Sequence changes in a minibinder against a MaoC family dehydratase

The target is a MaoC family dehydratase from Novosphingobium sp.

Target sequence: MPGRFYDEWNVGDRITHQPSRTVTETDNLLFTAMTHNMQPLHLDAETAKQSEFGQILVNSTFTFSLAVGLSIADTTVGTLIANLGFDKVVTPKPTFIGDTLTCSSEVLEMRESKSRPEVGIVTFRHELTNQRGETALSCTRTVMLKKKPG

Starting binder sequence: SIEEQKEVIKQQIYGLIAEAIEILKKYGPGDEVAKQYIKGFRGIARAVKRLDLTKVQLLILKASLESILKEVEERWLYN

Computed backbone of the complex, before any changes:
């Protein structure tokens, strides 16, 4: 089963997700346009050339979305009731076109729901690491998960 | 042919970009936000010329640009 029920997690559990994803210019272009982000730093090579980065900076909201997406097959697909929130979304190092990103997740906290005994609440840390060994993104995601039937 | 269809979609994309830039220049002169949007649109046009996008990718981009053009109209043309 791709996702785990609440009962199948333990605090400190860690997963390095596969496969990794290489960010293409097309990924950044389509996501950035789809979300109406008209920042020339993400879209215009001429503007980006003049920036401190010297090249197009990949949209950090794309890397955030990718971190969550790369994690779900091994964590929450089939067992997620809802995302309750995201916190501490940080991008310690920039992402550029051609960077290869690997997501890892860790269970930070778990708690029971007093009002809904059939569910549990898990807080994950999701991190993207690039091919240089740098942390490209880190966030926490708090979710409501189903408990194992029966 | 697929290449002919892709070229038609690219020309539609360039038309949407040109229309948005025209509005921004006419109704947003001196507006720093409008200037940044113009740079963004030019960046997109240059990317479309440089990249070998598939037909599906071009259609996705076209739909996004149609939506962005409506935003440009709301922010500068109708207000």
């Amino acid at each position: 089963m791709p996702g785990r029920f609440y009962d199948e997690w333990n605090v400190g559990d860690r997963i390095t997700h596969q496969p990794s994803r290489t960010v293409t210019e097309t990924d950044n272009l389509l996501f950035t346009a789809m979300t109406h982000n008209m920042q020339p730093l993400h879209l215009d090579a001429e503007t980006a050339k003049q920036s401190e980065f010297g090249q197009i900076l990949v949209n950090s909201t794309f890397t955030f979305s990718l971190a969550v997406g790369l994690s779900i097959a091994d964590t929450t697909v089939g067992t997620l009731i809802a995302n309750l929130g995201f916190d501490k979304v940080v991008t310690p190092k920039p992402t550029f076109i051609g960077d290869t990103l690997t997501c890892s997740s860790e269970v930070l906290e778990m708690r029971e729901s007093k009002s809904r005994p059939e569910v549990g609440i898990v807080t994950f840390r999701h991190e993207l690491t690039n091919q240089r060994g740098e942390t490209a993104l880190s966030c926490t995601r708090t979710v409501m998960l189903k408990k194992k039937p029966g | 042919s697929i290449e002919e269809q892709k070229e038609v979609i690219k020309q539609q994309i360039y038309g949407l970009i040109a229309e948005a830039i025209e509005i921004l220049k006419k109704y947003g002169p001196g507006d720093e936000v409008a200037k940044q949007y113009i740079k963004g649109f030019r960046g997109i046009a240059r990317a479309v010329k440089r990249l070998d996008l598939t037909k599906v990718q071009l259609l996705i981009l076209k739909a996004s640009l149609e939506s962005i053009l409506k935003e440009v109209e709301e922010r500068w043309l109708y207000n």

The structures and binding outcomes given here are all computed predictions, with no experimental measurement behind them.

1. If Q36I were made, binding to the target would probably be about the same. Gln36, in binder helix 2, rests against target Pro40, and isoleucine does likewise, suggesting that the amide is not needed for this contact. The starting design remains the running best.

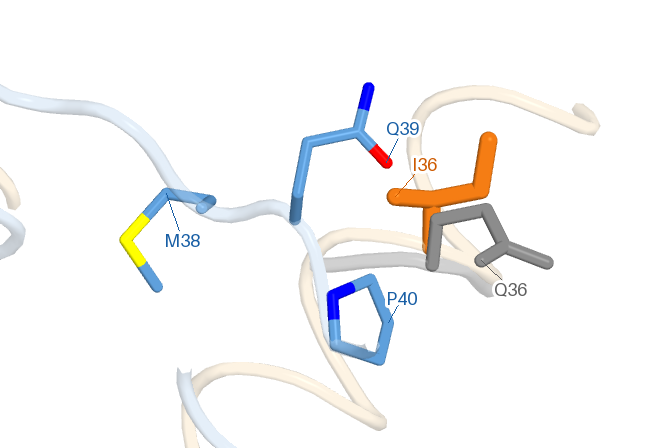
Q36I beside target Met38, Gln39 and Pro40, with the old side chain in gray, the new one in orange and target residues in blue. These views use one predicted model apiece and draw its polar contacts as dashes; only those that persist from model to model count as bonds in the text.

2. The R46N/R50K/I68Q variant shows reduced predicted binding. In binder helix 2, Asn46 loses the arginine's salt bridge to target Asp44, although binder Arg42 forms one instead, and Lys50 keeps the bridge to target Glu25. In helix 3, Ile68 lies against target Ala33, His36 and Met38, whereas glutamine hydrogen-bonds to the Ala33 backbone and touches His36 but leaves Met38. Binder Ser67 also loses its hydrogen bond to target His36. The new contacts seem not to offset the losses, and the changes are dropped.

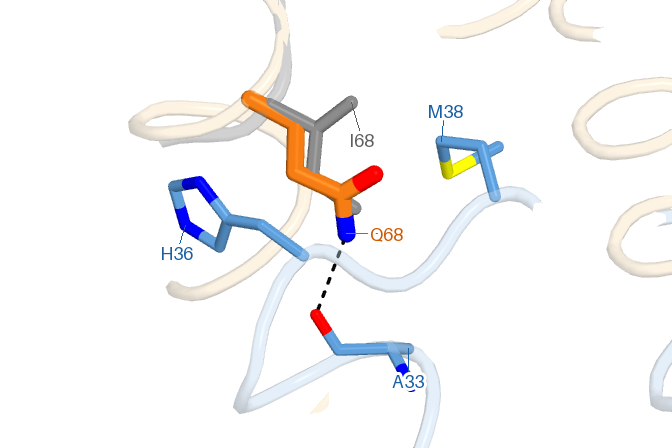
I68Q with target Ala33, His36 and Met38.

3. Under R46K/R50H/I68N, the predicted affinity hardly moves. Binder Lys46 preserves the salt bridge to target Asp44, His50 hydrogen-bonds to target Glu25, and Asn68 behaves much as glutamine did. Keeping a positive charge at position 46, or the hydrogen bond from binder Ser67, may explain the contrast with variant 2, though neither is tested alone. The running best is unchanged.

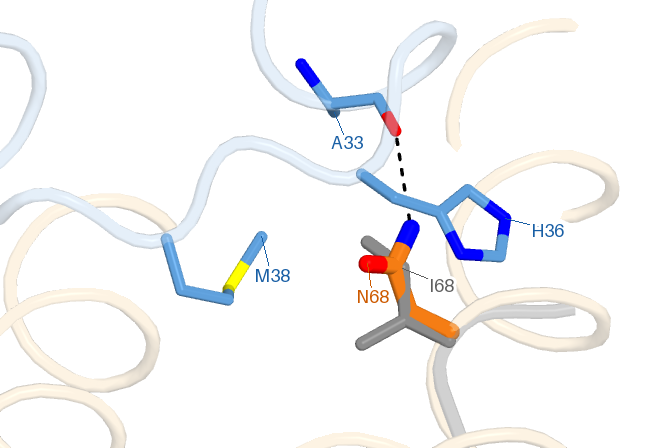
I68N with target Ala33, His36 and Met38.

4. With G43V, binding would probably be severely compromised. Gly43, in binder helix 2, only grazes target Leu43 and Asp44, and with valine the complex cannot be modelled reliably. The helix probably passes too close to the target here to admit a branched side chain. Glycine stays.

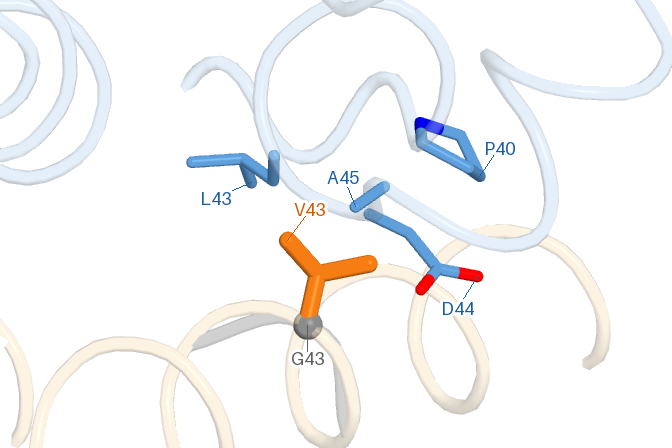
G43V, superimposed on the earlier design's pose, with target Pro40, Leu43, Asp44 and Ala45.

5. The S67R variant shows greatly reduced predicted binding. Ser67, in binder helix 3, hydrogen-bonds to target His36, while the arginine variant has no dependable placement on the target. A long, charged side chain may be unable to replace a small hydroxyl group at such short range. Serine is retained.

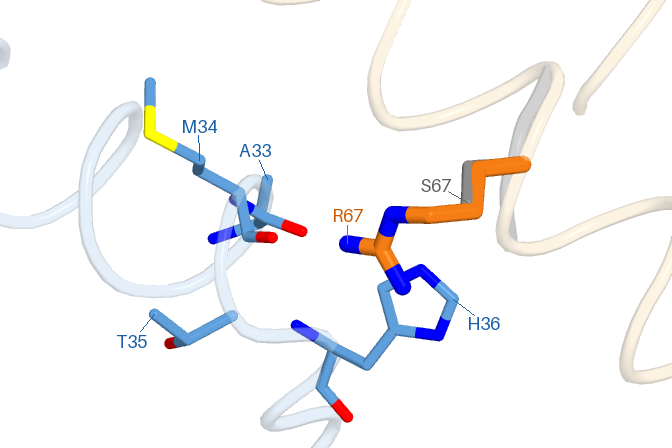
S67R, superimposed on the earlier design's pose, with target Ala33, Met34, Thr35 and His36.

6. Under K39G/I44W/S64G, the predicted affinity falls sharply. In the running best, binder Lys39 meets target Pro40, Ile44 meets target Leu29 and Leu43, and Ser64 meets target Ala33. The variant gives no trustworthy complex. Tryptophan may overfill the space by the leucines, while the glycines remove side chains and may loosen both helices, but these effects cannot be separated. None of the changes is kept.

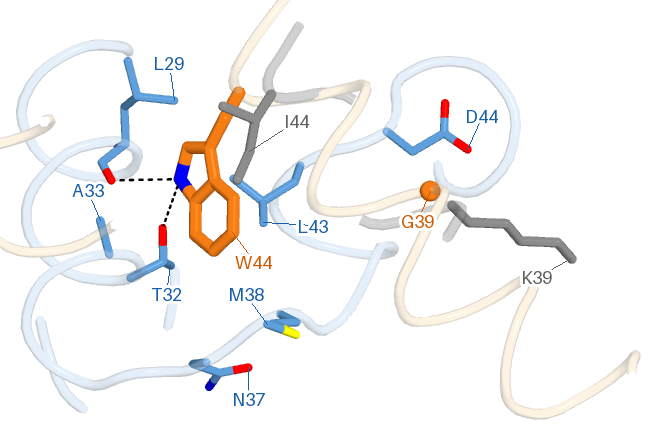
I44W and K39G with target residues including Leu29, Met38, Leu43 and Asp44.

7. If I44V/S67L/I68Q were made, binding would probably be much weaker. No reliable arrangement of the two chains emerges. Valine shortens the binder side chain facing target Leu29 and Leu43, leucine cannot make the serine's hydrogen bond to target His36, and glutamine puts a polar group by target Met38. Variant 2 still docks with Gln68, so that change alone is unlikely to explain the result. All three are discarded.

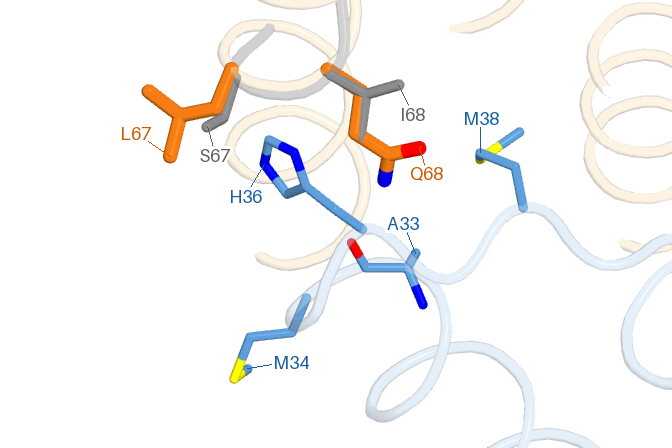
I68Q and S67L, superimposed on the earlier design's pose, with target Ala33, Met34, His36 and Met38.

8. The S67K variant shows a large drop in predicted binding. The hydroxyl that bonds to target His36 is removed, and the binder's position becomes uncertain. Arginine, lysine and leucine (the last with other changes) all give this result, consistent with a need for a small polar residue. Binder Ser67 stays.

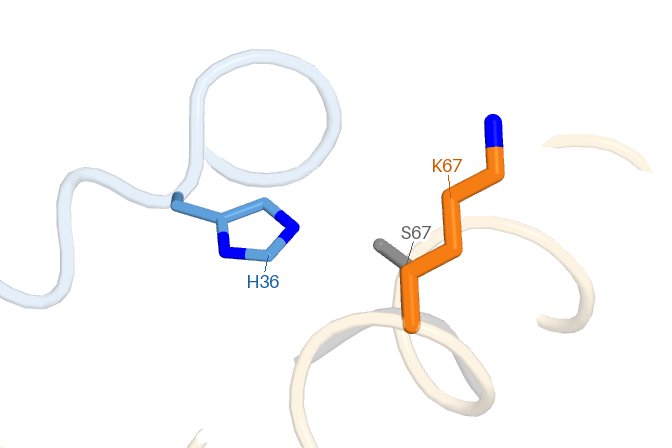
S67K, superimposed on the earlier design's pose, with target His36.

9. Under I44E, the predicted affinity moves downward. Glutamate in binder helix 2 still reaches target Leu29 and Leu43, as isoleucine does. The likely cost is chemical, since a carboxylate held against leucines gives up water without gaining a polar partner. Isoleucine is kept.

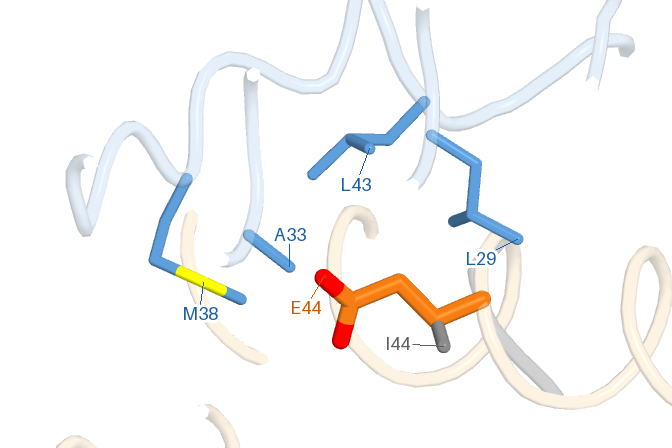
I44E with target Leu29, Ala33, Met38 and Leu43.

10. With Q36W/G43N/L51R, binding would probably be badly impaired. Binder Gln36 normally touches target Pro40, Gly43 skims target Leu43 and Asp44, and the loop residue Leu51 leans on target Glu25. Arginine could in principle pair with that glutamate, but no credible complex is obtained. Crowding at binder position 43 would agree with variant 4, although the other changes may contribute. The running best stands.

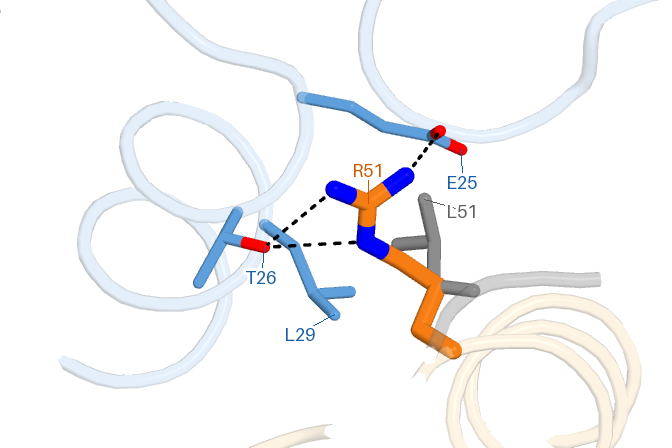
L51R with target Glu25, Thr26 and Leu29.

11. The F41L/A47L/E71Y variant shows much lower predicted binding. In binder helix 2, leucine keeps the contact of Phe41 with target Met38, and Leu47 presses against target Leu29, which alanine only brushes. In helix 3, tyrosine loses the hydrogen bond from Glu71 to target His36 and makes only slight contact there. That loss may matter, but the contacts do not clearly account for so large a drop. The changes are not adopted.

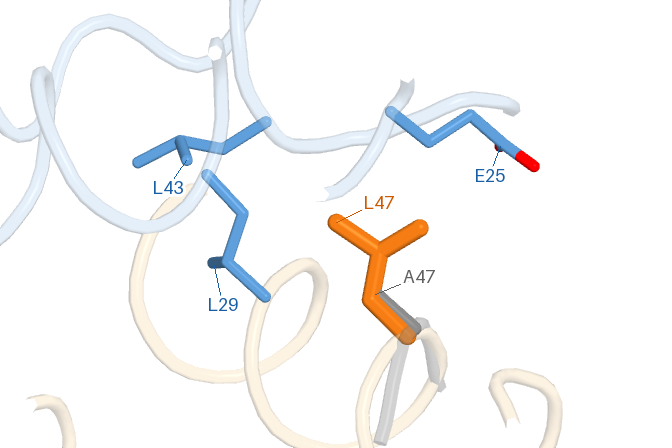
A47L with target Glu25, Leu29 and Leu43.

12. Under Y37F, the predicted affinity is essentially unchanged. Either ring at this site in binder helix 2 lies against target Met38. Aromatic rings suit methionine, and the hydroxyl appears to add little. Tyrosine remains in the running best.

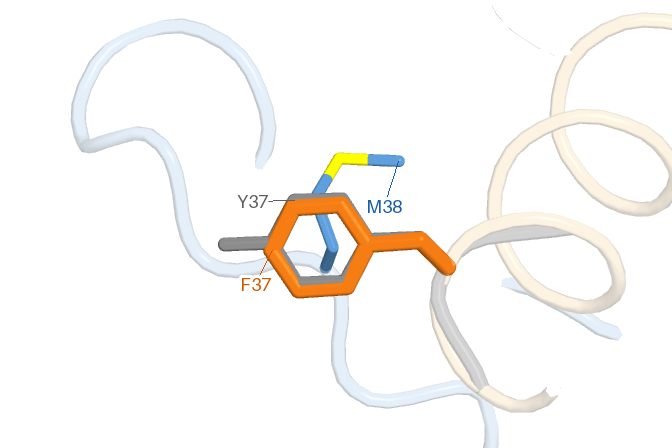
Y37F with target Met38.

13. If G40S were made, binding would probably be improved. Gly40, in binder helix 2, makes only glancing contact with target Met38, Pro40 and Leu43. Serine fits against Met38 and Leu43 and hydrogen-bonds to the Met38 backbone. It seems to fill a small gap while satisfying a main-chain polar group. This variant becomes the running best.

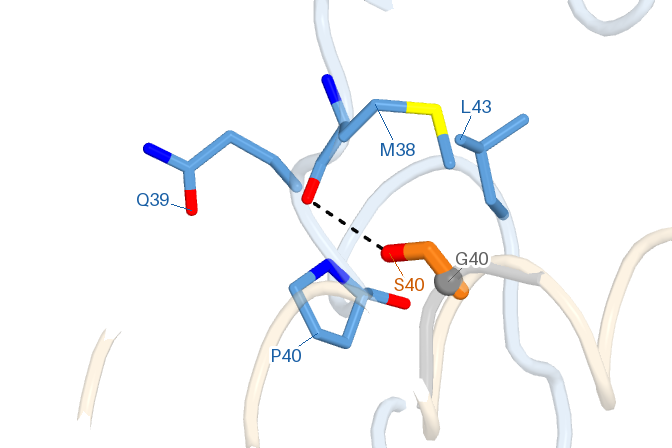
G40S with target Met38, Gln39, Pro40 and Leu43.

14. The Q57E variant shows about the same predicted binding as the new running best. Glutamine and glutamate in binder helix 3 both lie against target Thr26 and Leu30, so their similar shape may matter more than their charge. Gln57 is retained.

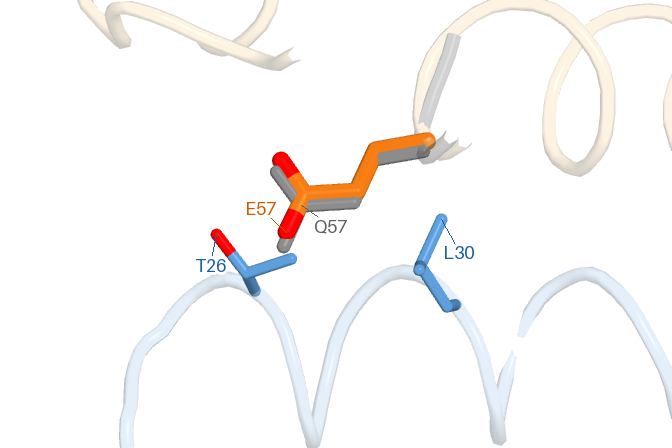
Q57E with target Thr26 and Leu30.

15. Under K39L/L53M/L77K, added to G40S, the predicted affinity moves upward. In binder helix 2, leucine replaces lysine against target Pro40, offering a nonpolar partner for the proline ring. In the binder loop, Leu53 touches target Thr26, whereas methionine reaches target Leu29. Position 77, in binder helix 3, has no persistent target contact as either residue. Better hydrophobic matching is a plausible explanation, but no single change can be credited. All three enter the running best.

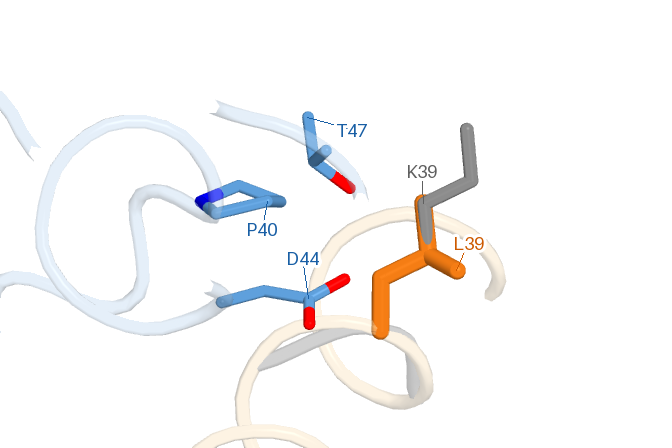
K39L with target Pro40, Asp44 and Thr47.

16. With S40Y, binding would probably be greatly weakened. Tyrosine still touches target Met38 and Leu43 but loses the serine's hydrogen bond to the Met38 backbone. Binder Phe41 and Ile68 also part from target Met38, and the salt bridge from binder Arg46 to target Asp44 breaks. The ring appears too large for the gap, prying neighboring contacts apart. Serine is kept.

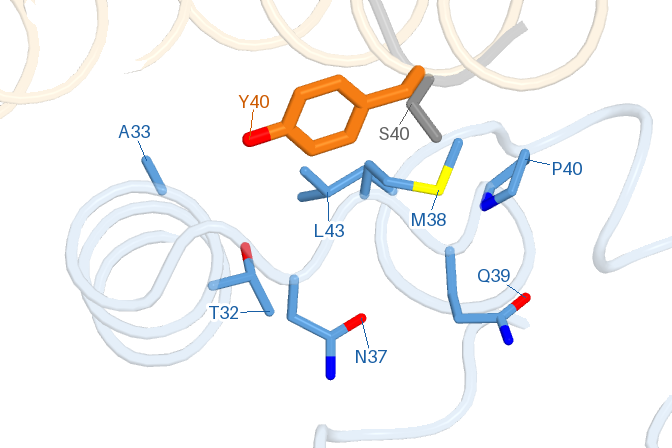
S40Y with target residues including Ala33, Met38, Pro40 and Leu43.

The best design overall is variant 15, which carries K39L/G40S/L53M/L77K. It is predicted to bind far better than the starting design, and its interface is modelled with confidence.

Final binder sequence: SIEEQKEVIKQQIYGLIAEAIEILKKYGPGDEVAKQYILSFRGIARAVKRLDMTKVQLLILKASLESILKEVEERWKYN

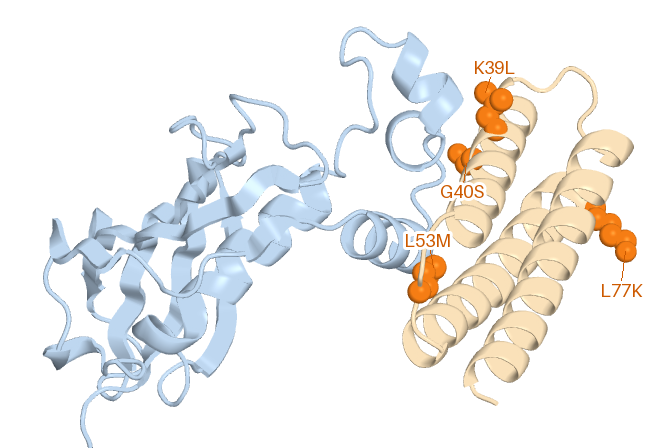
The whole final complex, with the target in pale blue, the binder in pale orange and side chains that differ from the start as orange spheres.

The predictions favor a binder that covers the target's nonpolar patch without crowding it. Binder Ile44, Met53 and Leu61 meet target Leu29, with Ile44 also reaching Leu43 and Leu61 reaching Leu30. Binder Tyr37, Phe41 and Ile68 surround target Met38, and binder Leu39 rests on target Pro40. Where the chains approach closely, small binder residues are preferred: serine at 40 for the target Met38 backbone, glycine at 43, and serine at 67 for target His36, which also bonds to binder Glu71.

The favored design also pairs binder Arg46 and Arg50 with target Asp44 and Glu25, although Lys46, His50 and Asn68 are tolerated together. Binder positions 36, 37 and 57 accept the substitutions tried. The predictions argue against a bulky ring at binder position 40, a larger residue at 43, a negative charge at 44 and a long basic side chain at 67.